User: The target is a calcineurin-like phosphoesterase domain-containing protein from an Actinomycetes bacterium.

Target sequence: MEERIGFAGDWHGNVACATSRLQEFGAAGVSTVYQVGDFGLWPGSGGKSFLRTVYATCEQSDVQLFIVLGNHEDYGRVKLMRTDDAGWLYLKDYPRLRFATRGHTWVDAAGTRFAALGGAGSIDRRPVARA

Starting minibinder: QPSSIRLQILPNGNIILNQILKPGDIVIIAELDDDDGDDDEAIIIVYYIPANASPEEKEEVKEELEELFEEDEEEIEELFSQ

Predicted complex (target, then binder):
């Protein structure tokens, strides 16, 4: 079966952006999407509402969403997530969502090797004076 | 004749990789942003390297990634050592 994959970036908890991007993938027939950059896994009611809305949109659009978490996420909540057999993190109530931290490597169903590199390039190593 | 592909993802943008993925292919999602300040933009590049790309092409991409992610050389070596 031919399957294309989608990549989306840098939602930062922006629900209008996230839902529009997911709906665009659904309309294009793309059911596997990787979101990279800051997602918006934040504490409090705003973060919960964002997550709920993103999930509902994934269901409506028939999308499996893999999220490579950025630097501005609630990693305390991440530590409490369940882990599937392939090493992805997830929440019981959101089976179409999978989470990973940067540095994660995986192999998909097609046997393609993936790596999510980042954070290291965004760590406080940026030169004060650019050469 | 497969060749490697580099796709930049714009902030809040979408990209579709129009390749049929095969065993041994490599996909790298590279985020190059510094988040020390009030920086709302990320530079995200998706690299696609076919399993049957030439050794020279694989080495070129590997070297590019090692320059971009100096602290991730071990991960990059592992990814390309197959």
């Amino acid at each position: 079966m031919e399957e294309r994959i989608g990549f989306a970036g840098d939602w930062h908890g922006n629900v209008a952006c996230a839902t529009s991007r997911l709906q665009e993938f659904g309309a294009a027939g793309v059911s596997t999407v990787y979101q990279v950059g800051d997602f918006g896994l934040w504490p409090g009611s705003g973060g919960k509402s964002f997550l709920r809305t993103v999930y509902a949109t994934c269901e409506q659009s028939d999308v499996q969403l893999f999220i490579v978490l950025g630097n501005h996420e609630d990693y305390g909540r991440v530590k409490l997530m369940r882990t599937d057999d392939a090493g992805w993190l997830y929440l019981k109530d959101y089976p179409r969502l999978r989470f990973a931290t940067r540095g994660h490597t995986w192999v998909d169903a097609a046997g393609t090797r993936f790596a999510a590199l980042g954070g290291a390039g965004s760590i406080d190593r940026r030169p004060v004076a650019r050469a | 004749q497969p060749s490697s592909i580099r796709l930049q993802i714009l902030p809040n943008g979408n990209i579709i990789l129009n390749q049929i993925l095969k065993p041994g292919d490599i996909v790298i999602i590279a985020e190059l942003d510094d988040d020390d300040g009030d920086d709302d933009e990320a530079i995200i590049i998706v690299y696609y390297i076919p399993a049957n790309a030439s050794p020279e092409e694989k080495e070129e991409v590997k070297e590019e990634l090692e320059e971009l992610f100096e602290e991730d050389e071990e991960e990059i070596e592992e990814l390309f050592s197959q």

Expert: Every structure and binding outcome here is a computed prediction, and nothing has been measured.

User: What do Asn12His, Gly13Asp and Ile16Met do to the starting binder?

Expert: Together they are predicted to be neutral, so the start remains the current lead. Both loop positions keep their backbone hydrogen bonds to target Gly9. Met16, on the second strand, still lies against target Phe25 and Val30 and trades Arg4 for Ala28, plausibly an even exchange between greasy side chains.

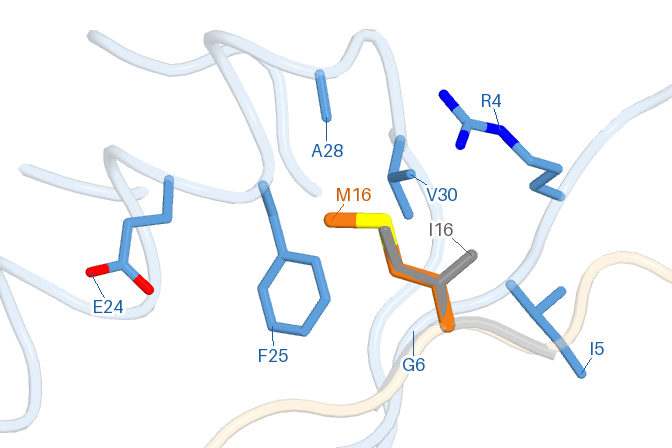
Ile16Met near target Phe25, Ala28 and Val30, with the old side chain gray, the new one orange and target residues blue. Only one of the repeated predictions is pictured each time, with dashes for its possible hydrogen bonds; the discussion ignores those that don't recur across predictions.

User: What about Leu21Thr, Asp25Asn, Ile26Asp and Phe69Val?

Expert: Computed binding goes down. In the binder's loop, Thr21 reaches target Glu3 and Ala110 but gives up leucine's contact with Ile5 and Thr112. Asn25 also loses touch with target Thr112, while Val69 keeps its predecessor's partners. Asp26 gains a salt bridge to target Arg113, which may not repay the loosened packing.

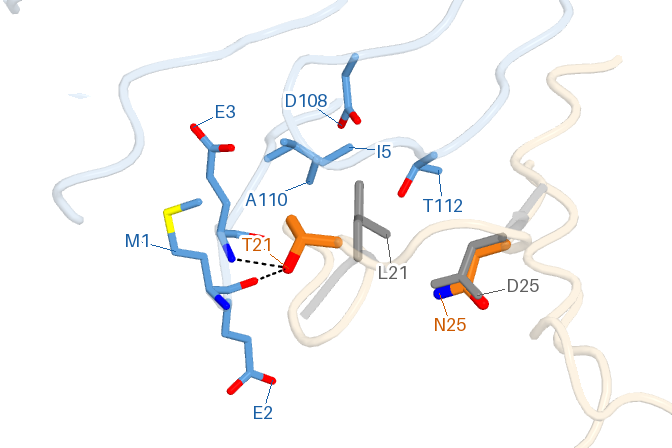
Leu21Thr and Asp25Asn near target Glu3, Ile5, Ala110 and Thr112.

User: And Asn12Gln, Ile28Arg, Phe69Leu and Leu79Lys?

Expert: This candidate is predicted to bind far worse, and its placement is too uncertain to read new contacts. In the current lead, Ile28 and Phe69 rest on target Leu117, and Leu79 on Ala115. Putting charges against that nonpolar surface could be costly, though no edit is tested alone.

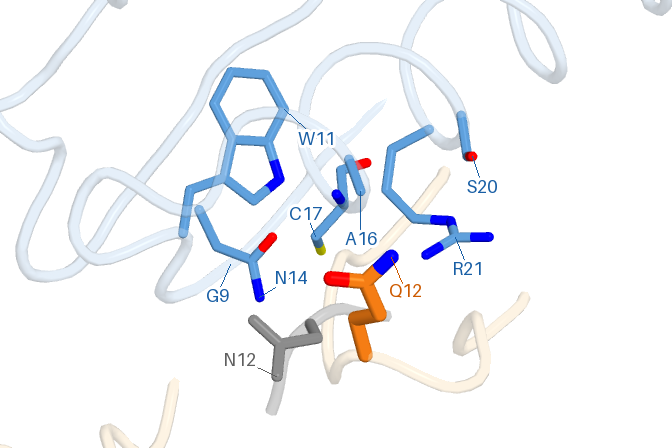
Asn12Gln near target Gly9, Cys17 and Arg21, with the candidate laid onto the earlier design's pose.

User: How do Asn14Thr, Ile26Leu and Asp35Pro fare?

Expert: Predicted affinity holds steady, and the edits are not kept. On the second strand, Thr14 drops asparagine's hydrogen bonds to target Arg21 and Glu24, retains contact with Arg21 and Phe25, and adds Ala8. Leu26 settles against target Arg113 and Pro35 meets Val128, but binder Val27 leaves target Phe7, so gains and losses may cancel.

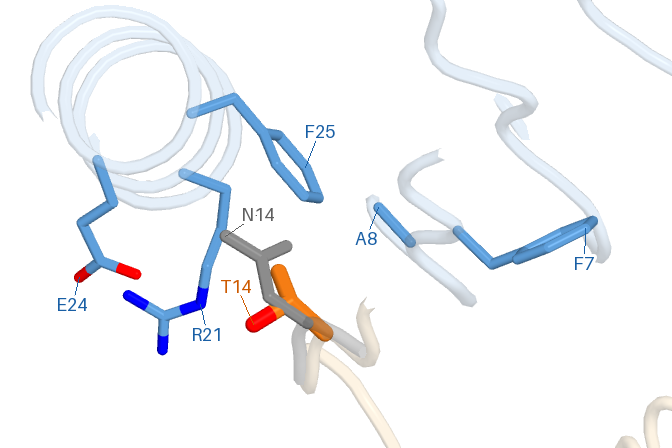
Asn14Thr beside target Ala8, Arg21, Glu24 and Phe25.

User: What happens with Ala30Gln, Asp36Leu and Glu71His?

Expert: Computed binding drops sharply. Position 30, on the third strand, only grazes target Leu117 either way, and loop positions 36 and 71 have little or no contact. Binder Asn14 loses a hydrogen bond to target Arg21, but the contacts do not explain so large a fall.

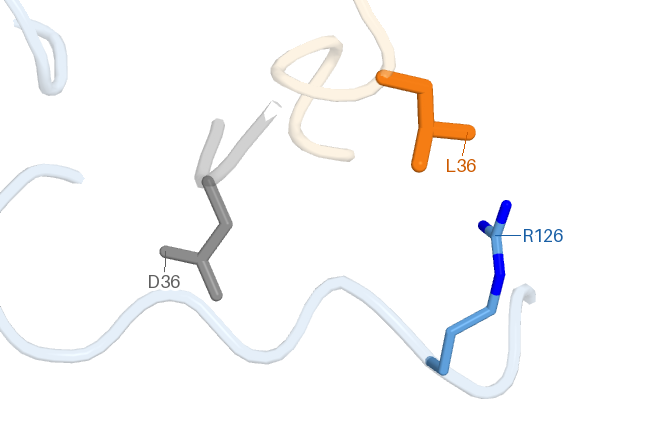
Asp36Leu and target Arg126, with the old binder laid onto the new pose.

User: What about Ile29Val, Leu32Phe, Asp33Ala and Glu70Leu?

Expert: This is a much poorer predicted binder. Ile29, on the third strand, sits among target Phe7, Tyr34, Val36 and Trp106. The shorter valine keeps the backbone pairing but no longer reaches Tyr34 or Trp106. Underfilling that hydrophobic pocket is a plausible cause, though the other edits come with it, including Phe32, which gains target Ala120.

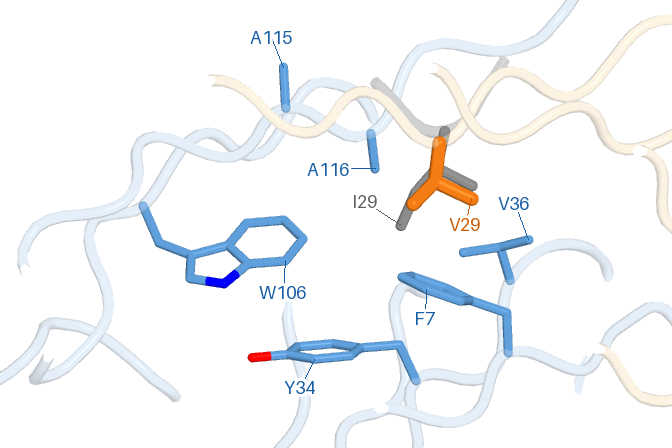
Ile29Val among target Phe7, Tyr34, Val36 and Trp106.

User: And Ile20Pro, Leu21Ser and Ala30Ser?

Expert: Predicted affinity falls. Pro20 still touches target Glu2, and Ser30 adds a hydrogen bond to the backbone of target Leu117. Ser21, however, only brushes the Ile5 and Thr112 that leucine covers on the target, suggesting it is too small. Binder Ile9 also leaves target Phe7.

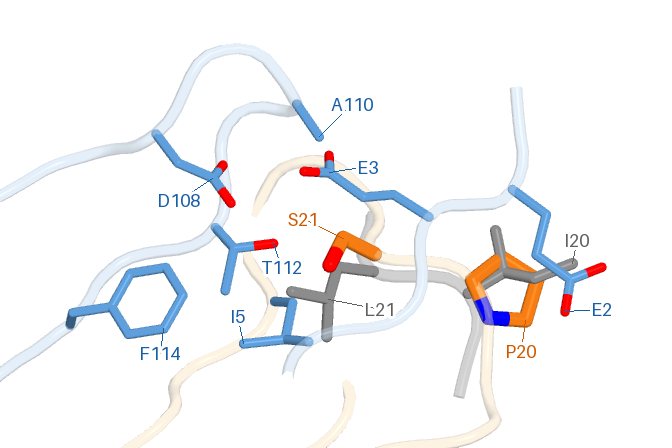
Leu21Ser and Ile20Pro near target Glu2, Ile5 and Thr112.

User: What do Asn14Gln, Ile20Ser and Leu21Ser do?

Expert: They are predicted to be deleterious, and the binder shifts on the target. Gln14 touches target Ala8, Arg21 and Phe25 without asparagine's hydrogen bonds, and Ser20 loses Glu2. Ser21 bonds to the backbone of target Met1 instead of covering Ile5 and Thr112, again suggesting that a short side chain anchors this loop poorly.

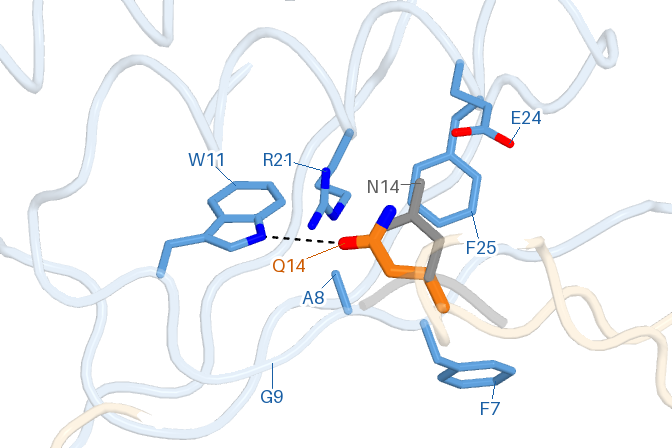
Asn14Gln beside target Ala8, Arg21, Glu24 and Phe25.

User: How about Ile15Phe, Val46Trp and Gln82Tyr?

Expert: Computed binding goes down steeply. The partners are unchanged: Phe15 pairs with the backbone of target Phe7, Trp46 leans on that residue from the fourth strand, and Tyr82 touches target Arg113. Large rings may crowd the area around Phe7, but the contacts alone do not show why.

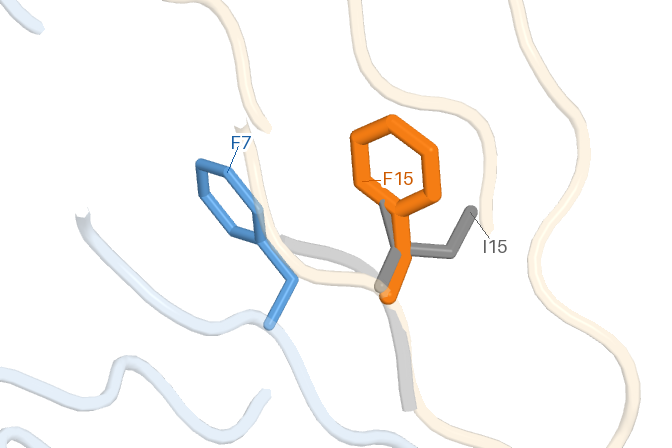
Ile15Phe next to target Phe7.

User: What about Asn12Gly, Asn14Thr, Ile20Glu and Leu21Arg?

Expert: This candidate is a better predicted binder and becomes the current lead. Binder Arg21 keeps leucine's contact with target Ile5 and Thr112, while adding a salt bridge to Asp108 and hydrogen bonds to Thr112 and the Glu3 backbone. Its long stem and charged tip seem suited to a greasy patch with an acidic rim.

Gly12 moves its backbone pairing from target Gly9 to Asp10, Thr14 again picks up Ala8, and Glu20 sits near the like-charged Glu2. The credit belongs to the set.

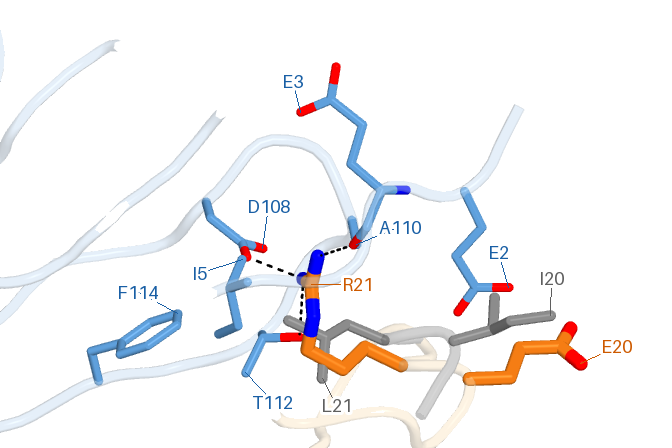
Leu21Arg and Ile20Glu near target Glu2, Glu3, Ile5, Asp108 and Thr112.

User: On that lead, what do Ile15Ala, Asn18Asp, Asp35Glu and Glu60Ala do?

Expert: They are predicted to be neutral, so the current lead stays. Ala15 gives up side-chain contact with target Phe7 but preserves the backbone pairing. Asp18 forms a salt bridge with target Arg4, perhaps too exposed to add much, and positions 35 and 60 make no lasting contact.

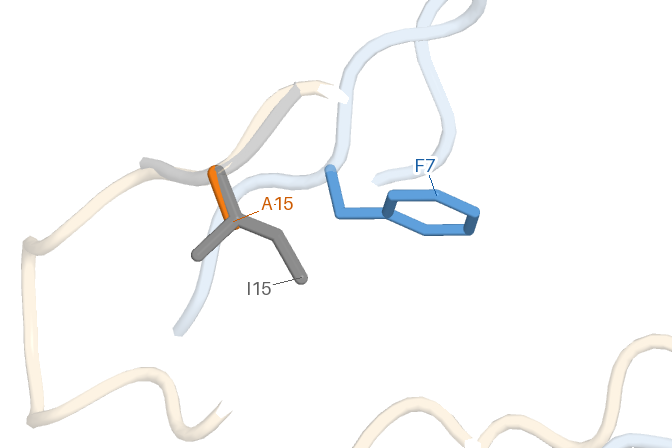
Ile15Ala beside target Phe7.

User: And Ile15Ala with Ile26Leu and Asp72Tyr?

Expert: Predicted affinity rises, and these edits carry forward into the current lead. Ala15 still pairs with target Phe7, and Leu26 rests on target Arg113, which isoleucine only skims. Tyr72 loses aspartate's contact with target Leu117 and just grazes Gly118. Removing a charge beside that leucine may help, but Ala15 and Leu26 each also appear in neutral candidates, and the cause is unresolved.

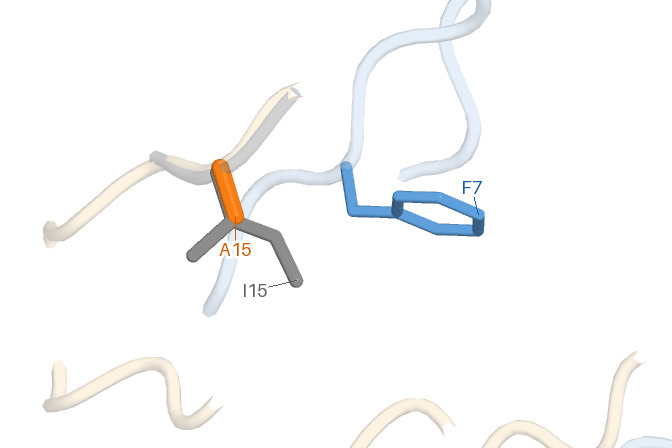
Ile15Ala and the neighboring target Phe7.

User: What happens with Glu70Met, Glu71Tyr, Ile76Pro and Gln82Glu?

Expert: The candidate is predicted to bind worse. Pro76, in the second helix, loses isoleucine's contact with target Leu117, and proline may also disturb the helix. Glu82 loses glutamine's hydrogen bond and packing with target Arg113 despite its complementary charge. Met70 and Tyr71 find no stable partner.

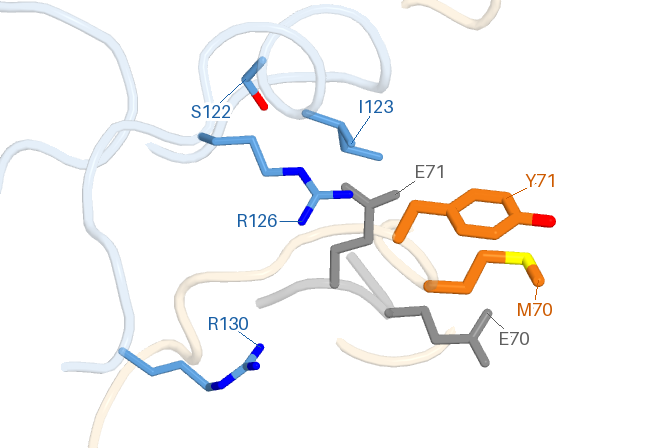
Glu71Tyr and Glu70Met, shown with target Ser122, Ile123, Arg126 and Arg130.

User: How do Ile29Tyr, Ala42Leu, Leu68Gln and Glu70Asp fare?

Expert: They are predicted to be strongly deleterious. Tyr29 hydrogen-bonds to the backbone of target Gly37 and touches Val36 and Ala116, but abandons Phe7, Tyr34 and Trp106. Leu42 trades a backbone hydrogen bond to target Asp10 for packing, while positions 68 and 70 stay out of contact. With both smaller and larger replacements losing pocket contacts, isoleucine's shape seems to matter.

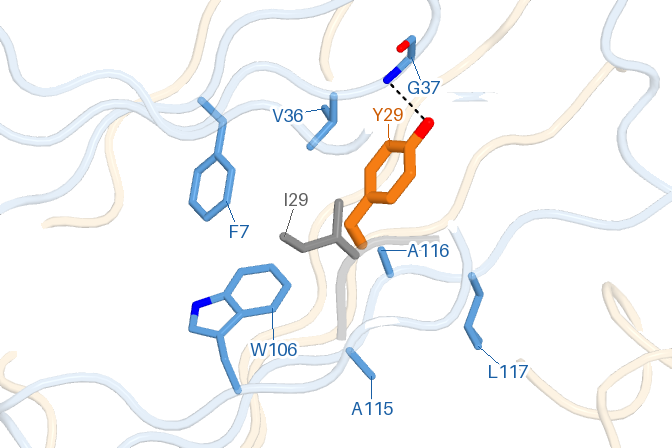
Ile29Tyr among target Phe7, Val36, Gly37, Trp106 and Ala116.

User: What about Leu26Glu, Asp35Glu, Glu67Phe and Tyr72Phe?

Expert: Computed binding goes down. Glu26 forms a salt bridge with target Arg113, as Asp26 does, again without a net predicted gain. Phe67 and Phe72 reach target Arg125 and Arg102. However, Glu35 approaches the like-charged target Asp124, and binder Leu79 loses its backbone hydrogen bond to Arg113, either of which could offset the additions.

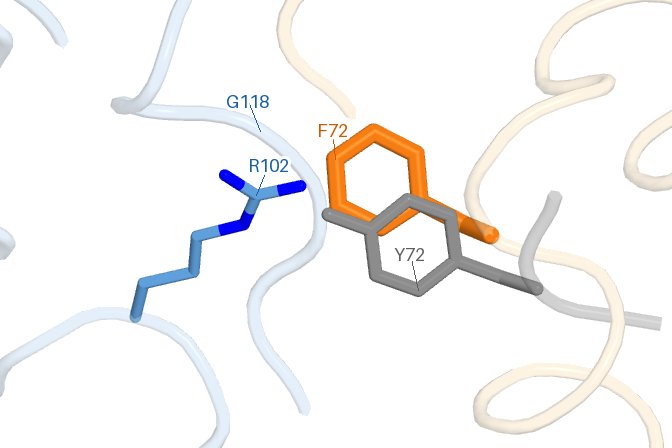
Tyr72Phe near target Arg102 and Gly118.

User: And Gly12Asn, Thr14Asp, Leu26Ile and Glu31Ala?

Expert: This makes a poorer predicted binder. Ala31, on the third strand, keeps its backbone pairing with target Leu117 but loses glutamate's salt bridge to Arg102. Asp14 gains a salt bridge to target Arg21, yet loses Ala8 and sits near the acidic Glu24. Asn12 drops the pairing with target Asp10, and Ile26 pulls back from Arg113, so several losses may contribute.

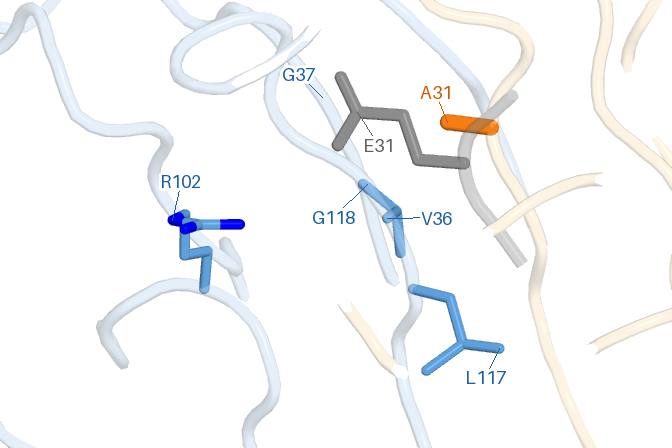
Glu31Ala near target Val36, Arg102 and Leu117.

User: What do Gly24His, Asp34Phe and Glu71Phe do?

Expert: Predicted affinity is about the same, and the current lead stands. His24 retains the loop's backbone bond to target Gly111, Phe34 gains target Arg125, and Phe71 has no regular partner. Binder Arg21 and Val27 each lose an interaction with target Thr112, possibly balancing the gain.

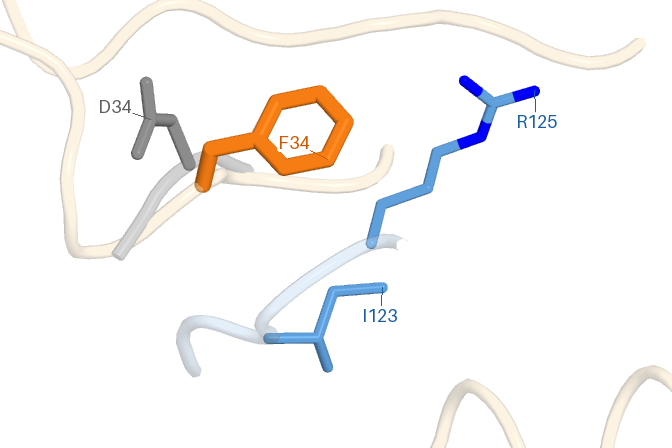
Asp34Phe near target Ile123 and Arg125.

User: How about Leu10Phe, Glu31Lys, Val46Ala and Leu79Ile?

Expert: Predicted affinity falls. Lys31 loses the salt bridge to target Arg102 and the contact with Val36, keeping only the backbone pairing. Together with the alanine candidate, this suggests an acid suits the position, even with target Asp10 nearby. Ala46 and Ile79 keep their partners, and Phe10 only brushes target Gly9.

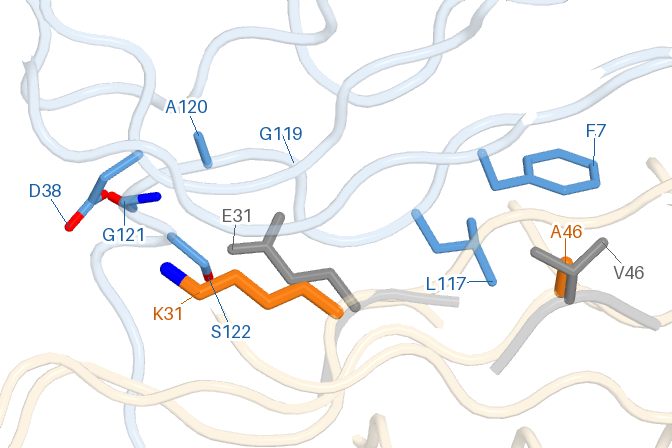
Glu31Lys and Val46Ala, shown with target Phe7, Asp38 and Leu117.

User: Which design comes out best overall?

Expert: The one carrying Asn12Gly, Asn14Thr, Ile15Ala, Ile20Glu, Leu21Arg, Ile26Leu and Asp72Tyr. It is predicted to bind far better than the start, with a confidently modelled interface.

Final sequence: QPSSIRLQILPGGTAILNQERKPGDLVIIAELDDDDGDDDEAIIIVYYIPANASPEEKEEVKEELEELFEEYEEEIEELFSQ

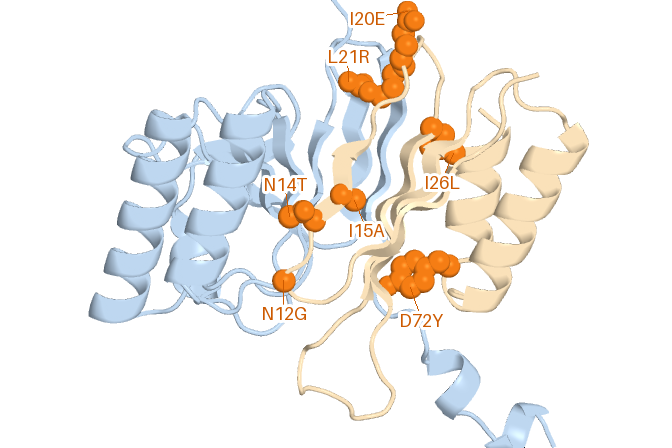
The whole final complex, with the target pale blue, the binder pale orange and side chains that differ from the start as orange spheres.

User: What does this target want from a binder?

Expert: The predictions favor backbone pairing along two stretches: binder positions 15 and 17 with target Phe7 and Ile5, and positions 25 to 31 with target Arg113, Ala115 and Leu117. Hydrophobic side chains fill in around them. Binder Ile29 occupies the pocket of target Phe7, Tyr34, Val36 and Trp106, with Ile9, Val27 and Val46 also on Phe7. Binder Ile16 covers target Phe25, and Ile28, Phe69 and Ile76 cover Leu117.

At the edges, they favor a long, positive side chain at binder position 21 reaching target Asp108, and glutamate at 31 facing target Arg102. Glycine at 12, threonine at 14, alanine at 15 and leucine at 26 fit the best predicted design.

Since edits always come in groups, the cautions are inferences. The predictions disfavor resizing position 29, short polar residues at 21, acids at 26, extra bulk around target Phe7, charges at 28 and 79, and proline in the second helix. A new salt bridge does not by itself ensure better predicted binding.